Designing a minibinder against an Enterobacterales NIPSNAP family protein

The target is a NIPSNAP family protein from Enterobacterales.

Target sequence: MPNVIEVLQYTLNPGTGDAFHSVMKCQSVPLHTSCGINVLRFGNSLHDNDNYYLVREFENLAKMEAVLAQFYADSRWREGPRSEIISMIQESHRVVMSGDLPIA

Starting binder: MLEEILEAFAAILGDKFDPNNPTPNQAEEVGLVLEFFQAAKEARRLKGSPEGEAARDKLDEAKKRAFAFANKHFPKGDAEDIQDFMMGRV

Structure prediction before any mutation:
Amino acid sequence: MPNVIEVLQYTLNPGTGDAFHSVMKCQSVPLHTSCGINVLRFGNSLHDNDNYYLVREFENLAKMEAVLAQFYADSRWREGPRSEIISMIQESHRVVMSGDLPIA
Amino acid sequence: MLEEILEAFAAILGDKFDPNNPTPNQAEEVGLVLEFFQAAKEARRLKGSPEGEAARDKLDEAKKRAFAFANKHFPKGDAEDIQDFMMGRV
């Protein structure tokens, strides 16, 4: 059965794109990995450094909700990168799709 | 909008929160969270216009006020849950 792919887009505070990426690369994504969450892609948009994407993979919708709930409750997140990350995000948007995506 | 905020506070604070009789700190934070969502709606409406940058500044200010008040007046876990409700999935 196909996996589930979650795509997040963040609009960041102006001028914070590099600082945000540093926290993502050095703290948040490694924490995702240590919690068993597969991060497929992350980075600044090529067209706008203060626009950011995060792509995560999960086994199915139910596991996605359960694993993310556990991740955001984890003290390593709450006492680690959380504060800095949420301080830089103005808006986030979310699309959840099948890992079995059609080829155009 | 206000109804969704009150539901979130009831879920976060549990039996500590009566939506018909909130404490002064609870009422103030509900108001600040409402201002944040109103500022977010306005910033989306004005995206791409000359007023858009000022609207994004107001959104950031509303976020900071709501975050700071929660951190100051609520237990740490409750403050974080309120902030997470504001920010959605991150």

All structures and binding outcomes here were predicted by computer, and none was measured.

Trial 1. The binder's Lys63, in helix 3, went to Ile, and Val90, at the tip of its tail, to Ile. Lys63 had hydrogen-bonded to the target's backbone at Ile86, Ser87 and Ile89, while Val90 lay against the target's Tyr72, Trp77 and Ile89. The pair made for a far worse predicted binder, with no reliable placement on the target. Isoleucine cannot supply lysine's hydrogen bonds, though either replacement could have been responsible.

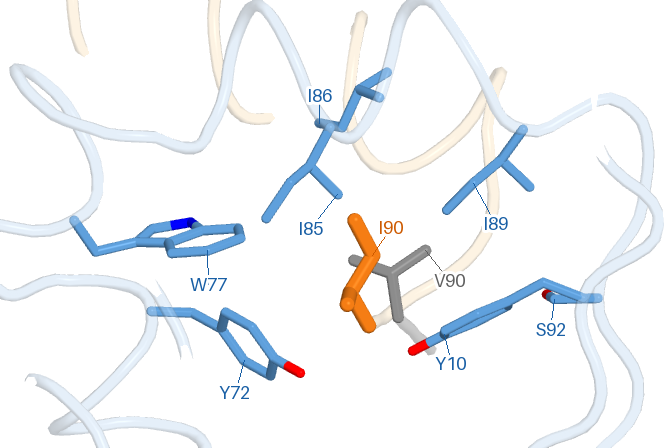
Val90 to Ile near the target's Tyr72, Trp77 and Ile89, with the old side chain gray, the new one orange and target residues blue. In every panel, a dashed line is a polar contact in that particular model; the text follows the consensus of the predictions, so the two can differ.

Trial 2. Lys63 went to Thr and Arg89 to Met. In the tail, Arg89 had touched the target's Leu8, Leu68 and Tyr72, paired with its Glu65 and sat near its positive Arg94. Binding-wise, the modelled variant was impaired. The binder shifted, and Met89 settled against the target's Tyr10, Tyr72 and Trp77. Thr63 made no lasting contact, probably being too short to reach the backbone that lysine had held.

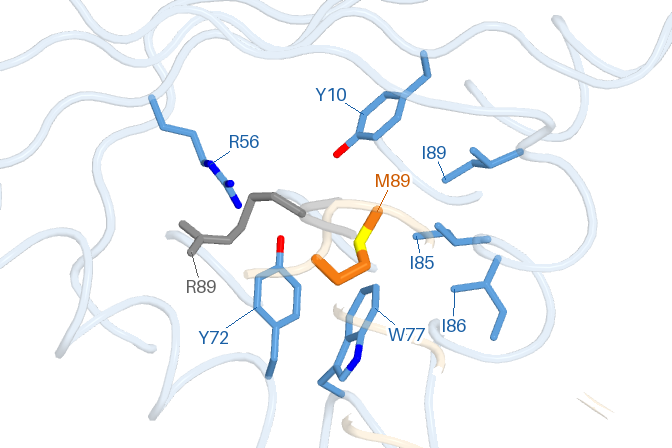
Arg89 to Met beside the target's Tyr10, Tyr72 and Trp77.

Trial 3. Glu80 went to Tyr and Arg89 to Tyr. Glu80, in helix 4, had rested on the target's Arg78 and Arg82, forming a salt bridge with the former. Against the starting design, the variant won on predicted affinity and became the current lead. Tyr80 kept the packing without the bridge, and Tyr89 lay against the target's Leu8 and Arg94. A neutral ring may have suited that spot better than a second positive charge.

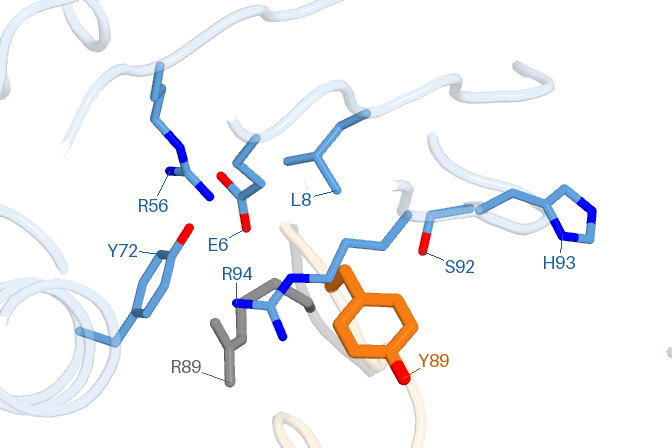
Arg89 to Tyr near the target's Leu8, Ser92 and Arg94.

Trial 4. Tyr80 went to Asp and Asp81 to Arg. Both had faced the target's Arg78, Tyr80 through packing and Asp81 through a salt bridge. The replacements seemed to diminish computed affinity. Asp80 bridged to the target's Arg78 and Arg82, but Arg81 found no stable partner. Putting a positive charge beside these arginines was the likelier cost.

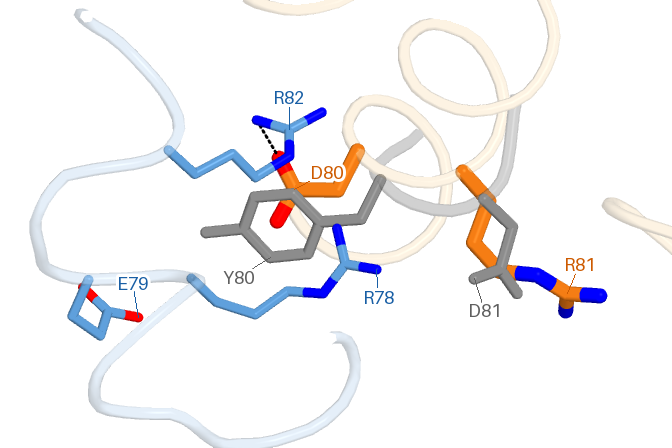
Tyr80 to Asp and Asp81 to Arg, opposite the target's Arg78 and Arg82.

Trial 5. Met87 went to Tyr and Tyr89 to Ile. Met87, at the end of helix 4, had nestled against the target's Ile86 and Ile89, and the binder's Tyr89 against the target's Leu8 and Arg94. For this binder, the pair severely hindered predicted binding, and no dependable complex emerged. A rigid ring may have fitted poorly where methionine could flex, but losing Tyr89 could also have mattered.

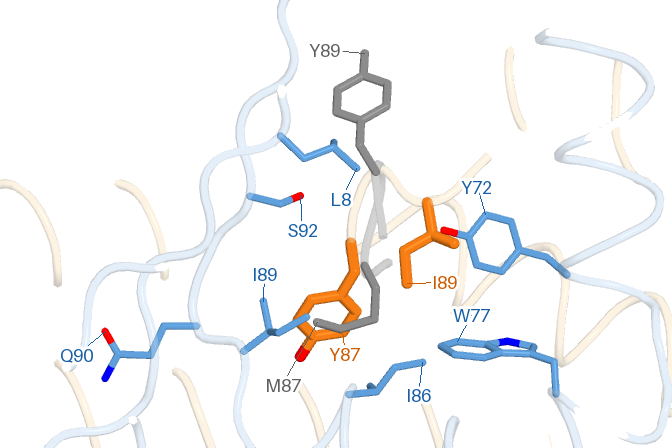
Tyr89 to Ile and Met87 to Tyr, with the target's Leu8, Ile86 and Ile89.

Trial 6. Tyr80, lying on the target's Arg78 and Arg82, went back to Glu. This made for an essentially unchanged binder in the prediction, and the current lead stood. The salt bridge to the target's Arg78 returned, and the binder shifted, bringing Phe36, Ala40 and Arg44 of helix 2 onto the target's Glu91 while its own Arg56 lost contacts. Since either residue served at position 80, the gain in trial 3 probably came from Tyr89.

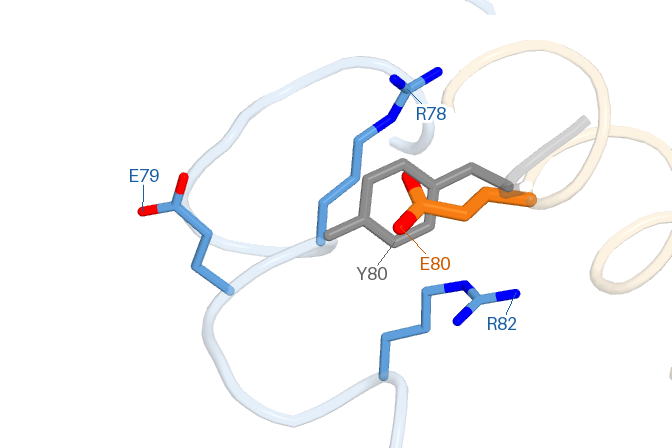
Tyr80 to Glu beside the target's Arg78 and Arg82.

Trial 7. Tyr80 went to Ile and Val90 to Arg. Tyr80 had leaned on the target's arginine pair, and Val90 on its Tyr72 and Trp77. Binding-wise, the variant was predicted to be badly impaired, and its position on the target was uncertain. A long, charged side chain plausibly suited valine's hydrophobic site poorly, although Ile80 may have contributed.

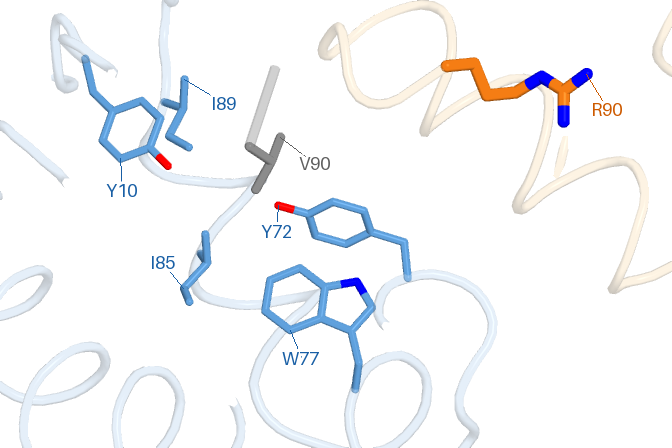
Val90 to Arg, laid onto the earlier design's pose, near the target's Tyr72 and Trp77.

Trial 8. Leu59 went to Thr and Met87 to Leu. Leu59, in helix 3, had touched the target's Gln90, and Met87 the target's Ile86 and Ile89. Against the current lead, the variant lost on modelled affinity. Both new residues kept those partners, so their own contacts did not explain the drop. Elsewhere, the binder's Asp84 lost its salt bridge to the target's Arg78, which may have counted.

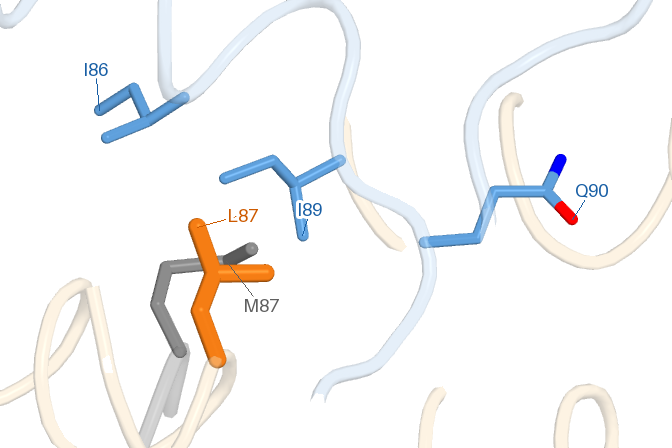
Met87 to Leu against the target's Ile86 and Ile89.

Trial 9. Lys76 went to Gly and Gly88 to Ser. Lys76, in helix 4, had no regular target partner, and Gly88, in the tail, only grazed the target's Ser92. The replacements seemed to diminish predicted affinity sharply. Neither position gained a contact, while the binder's Arg56 lost its hold on the target's Leu12, Pro14 and Gln90. The cause was unclear, but adding a glycine can loosen a helix, and removing one can restrict a turn.

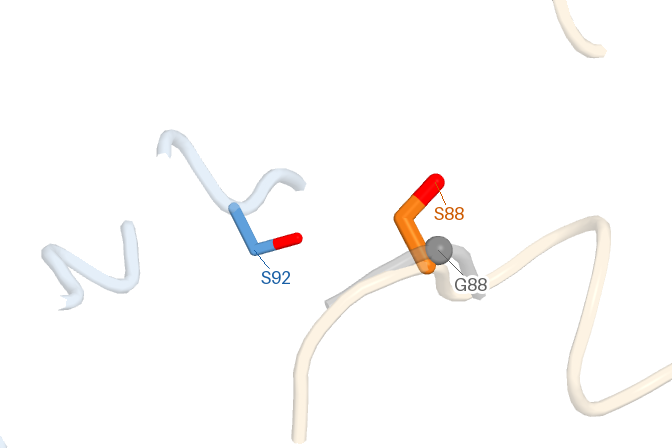
Gly88 to Ser next to the target's Ser92.

Trial 10. Gly77 went to Glu and Tyr80 to Glu. Gly77, in helix 4, had made no consistent contact, while Tyr80 lay on the target's Arg78 and Arg82. For this binder, the pair helped predicted binding, and the variant became the current lead. Glu77 packed against the target's Arg78 and made a hydrogen bond to it involving the backbone, while helix 2 moved onto the target's Glu91. Glu80 alone had brought that shift without a gain in trial 6, so Glu77 likely made the difference, perhaps also by steadying its helix.

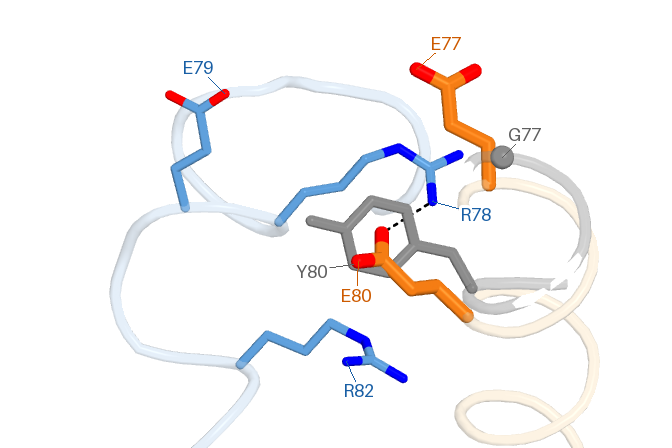
Tyr80 to Glu and Gly77 to Glu, facing the target's Arg78 and Arg82.

Trial 11. Arg44 went to Lys and Lys63 to Glu. Arg44 had formed a salt bridge with the target's Glu91, and Lys63 had bonded to the target's backbone at Ile86 and Ile89. The pair made for a much worse predicted binder, without a trustworthy pose. Lys44 preserved its charge, so suspicion fell more on Glu63, which cannot donate hydrogen bonds to backbone carbonyls.

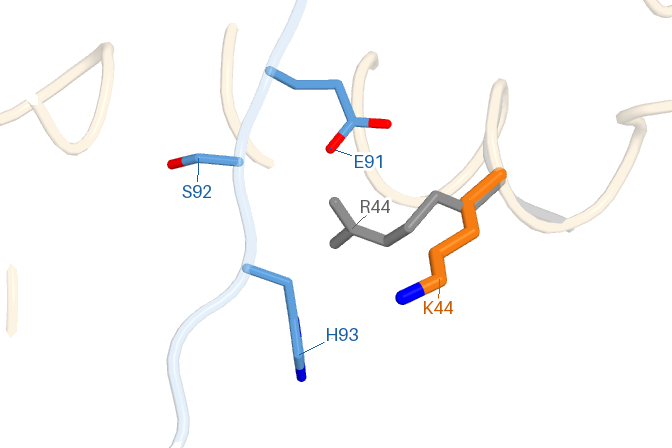
Arg44 to Lys, laid onto the earlier design's pose, near the target's Glu91 and His93.

Trial 12. Ala40 went to Tyr and Lys63 to Phe. Ala40 had sat against the target's Glu91, and Lys63 had held the target's backbone. Binding-wise, the modelled variant was heavily impaired and could not be placed with confidence. Tyrosine may have crowded alanine's space, and phenylalanine offered no substitute for lysine's amino group.

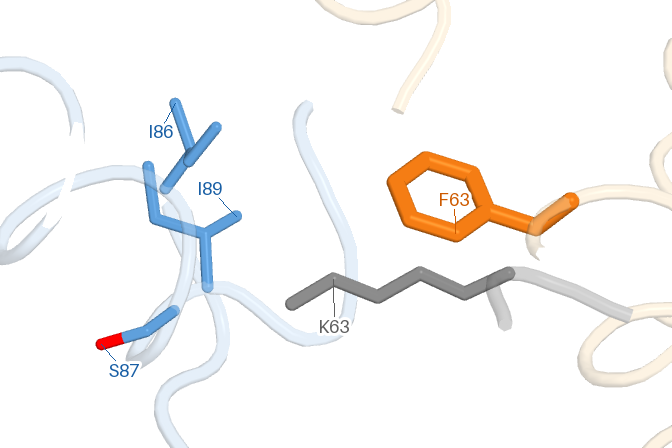
Lys63 to Phe near the target's Ile86, Ser87 and Ile89.

Trial 13. Ala40 went to Asp and Glu77 to Asp. They had touched the target's Glu91 and Arg78, respectively. Against the current lead, the variant lost heavily on predicted affinity. Asp77 formed a salt bridge with the target's Arg78, but Asp40 put a negative charge beside the target's Glu91. Repulsion probably explained why the binder shifted and its Phe36 and Leu59 left that glutamate.

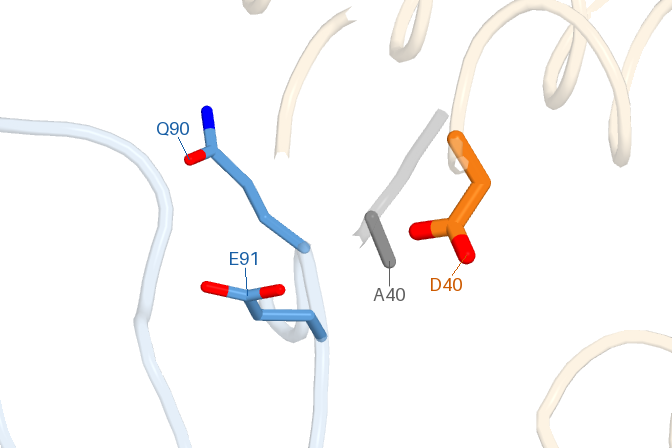
Ala40 to Asp beside the target's Gln90 and Glu91.

Trial 14. Phe36 went to Leu and Met87 to Lys. Phe36 had rested on the target's Glu91, and Met87 on its Ile86 and Ile89. The replacements seemed to diminish computed affinity greatly, leaving no credible arrangement of the complex. Burying a charge against two isoleucines would be costly, though the effect of Leu36 could not be separated out.

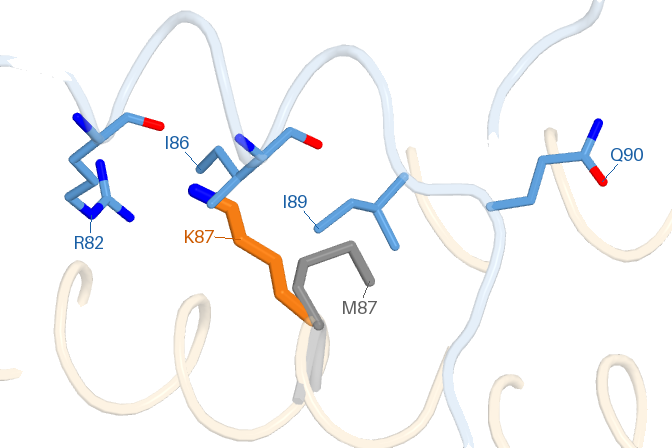
Met87 to Lys, laid onto the earlier design's pose, near the target's Ile86 and Ile89.

Trial 15. Val90 went to Pro. In the current lead, this valine had sat among the target's Tyr10, Met24, Ile85 and Ile89, with a backbone hydrogen bond to its Tyr72. For this binder, the replacement helped predicted binding and was carried forward. Pro90 kept all those partners except Met24, so extra contacts did not account for the gain. Its compact ring may have stiffened the tail in a shape that fitted the pocket.

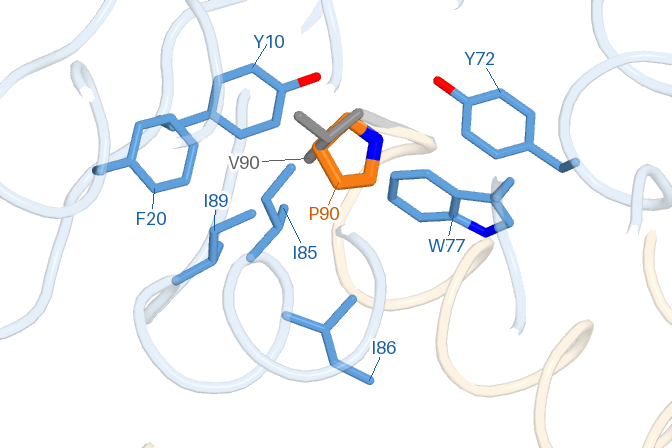
Val90 to Pro among the target's Tyr10, Tyr72, Ile85 and Ile89.

Trial 16. Glu80 went to Pro and Pro90 to Leu. Glu80 had bridged to the target's Arg78, and Pro90 had fitted against its Tyr10, Ile85 and Ile89. The pair made for a far worse predicted binder. Pro80 lacked the bridge, Leu90 moved to the target's Tyr72 and Ile86, and the binder's Phe36 and Ala40 left the target's Glu91. Tyr80 had managed without that bridge, so a proline-distorted helix or a displaced tail was the likelier explanation.

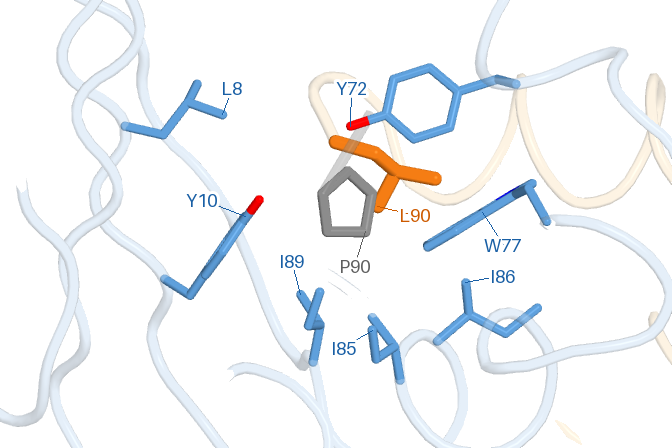
Pro90 to Leu near the target's Tyr10, Tyr72 and Ile86.

The best design came from trial 15 and was predicted to bind far better than the start, with a confidently modelled interface. It carried Gly77 to Glu, Arg89 to Tyr and Val90 to Pro, with position 80 back at its original Glu.

Final binder: MLEEILEAFAAILGDKFDPNNPTPNQAEEVGLVLEFFQAAKEARRLKGSPEGEAARDKLDEAKKRAFAFANKHFPKEDAEDIQDFMMGYP

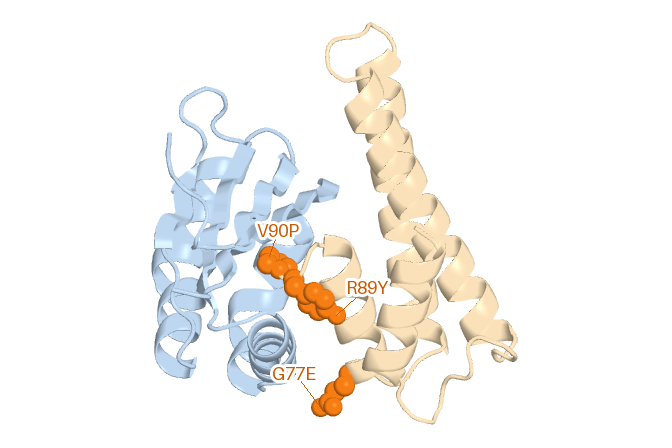
The whole final complex, with the target pale blue, the binder pale orange and side chains that differ from the start as orange spheres.

The predictions favor an acidic face on the binder's helix 4, with Glu77, Glu80, Asp81 and Asp84 meeting the target's Arg78 and Arg82, although position 80 also accepted tyrosine. They favor hydrophobic residues after it: flexible Met87 on the target's Ile86 and Ile89, aromatic Tyr89, which ended up on the target's Tyr72, and compact Pro90 against the target's Tyr10, Ile85 and Ile89. Lys63 appears to supply the long hydrogen-bond donor that the target's backbone needs, as every variant lacking it fared worse. Around the target's Glu91, the favored arrangement is a small Ala40, packing from Phe36 and Leu59, and positive Arg44 and Arg56.

The setbacks all involved paired replacements, so the cautions are less certain. The predictions argue against an acid at binder position 40, a positive charge at 81, charged or bulky residues at 87 and 90, and new glycines or prolines in helix 4.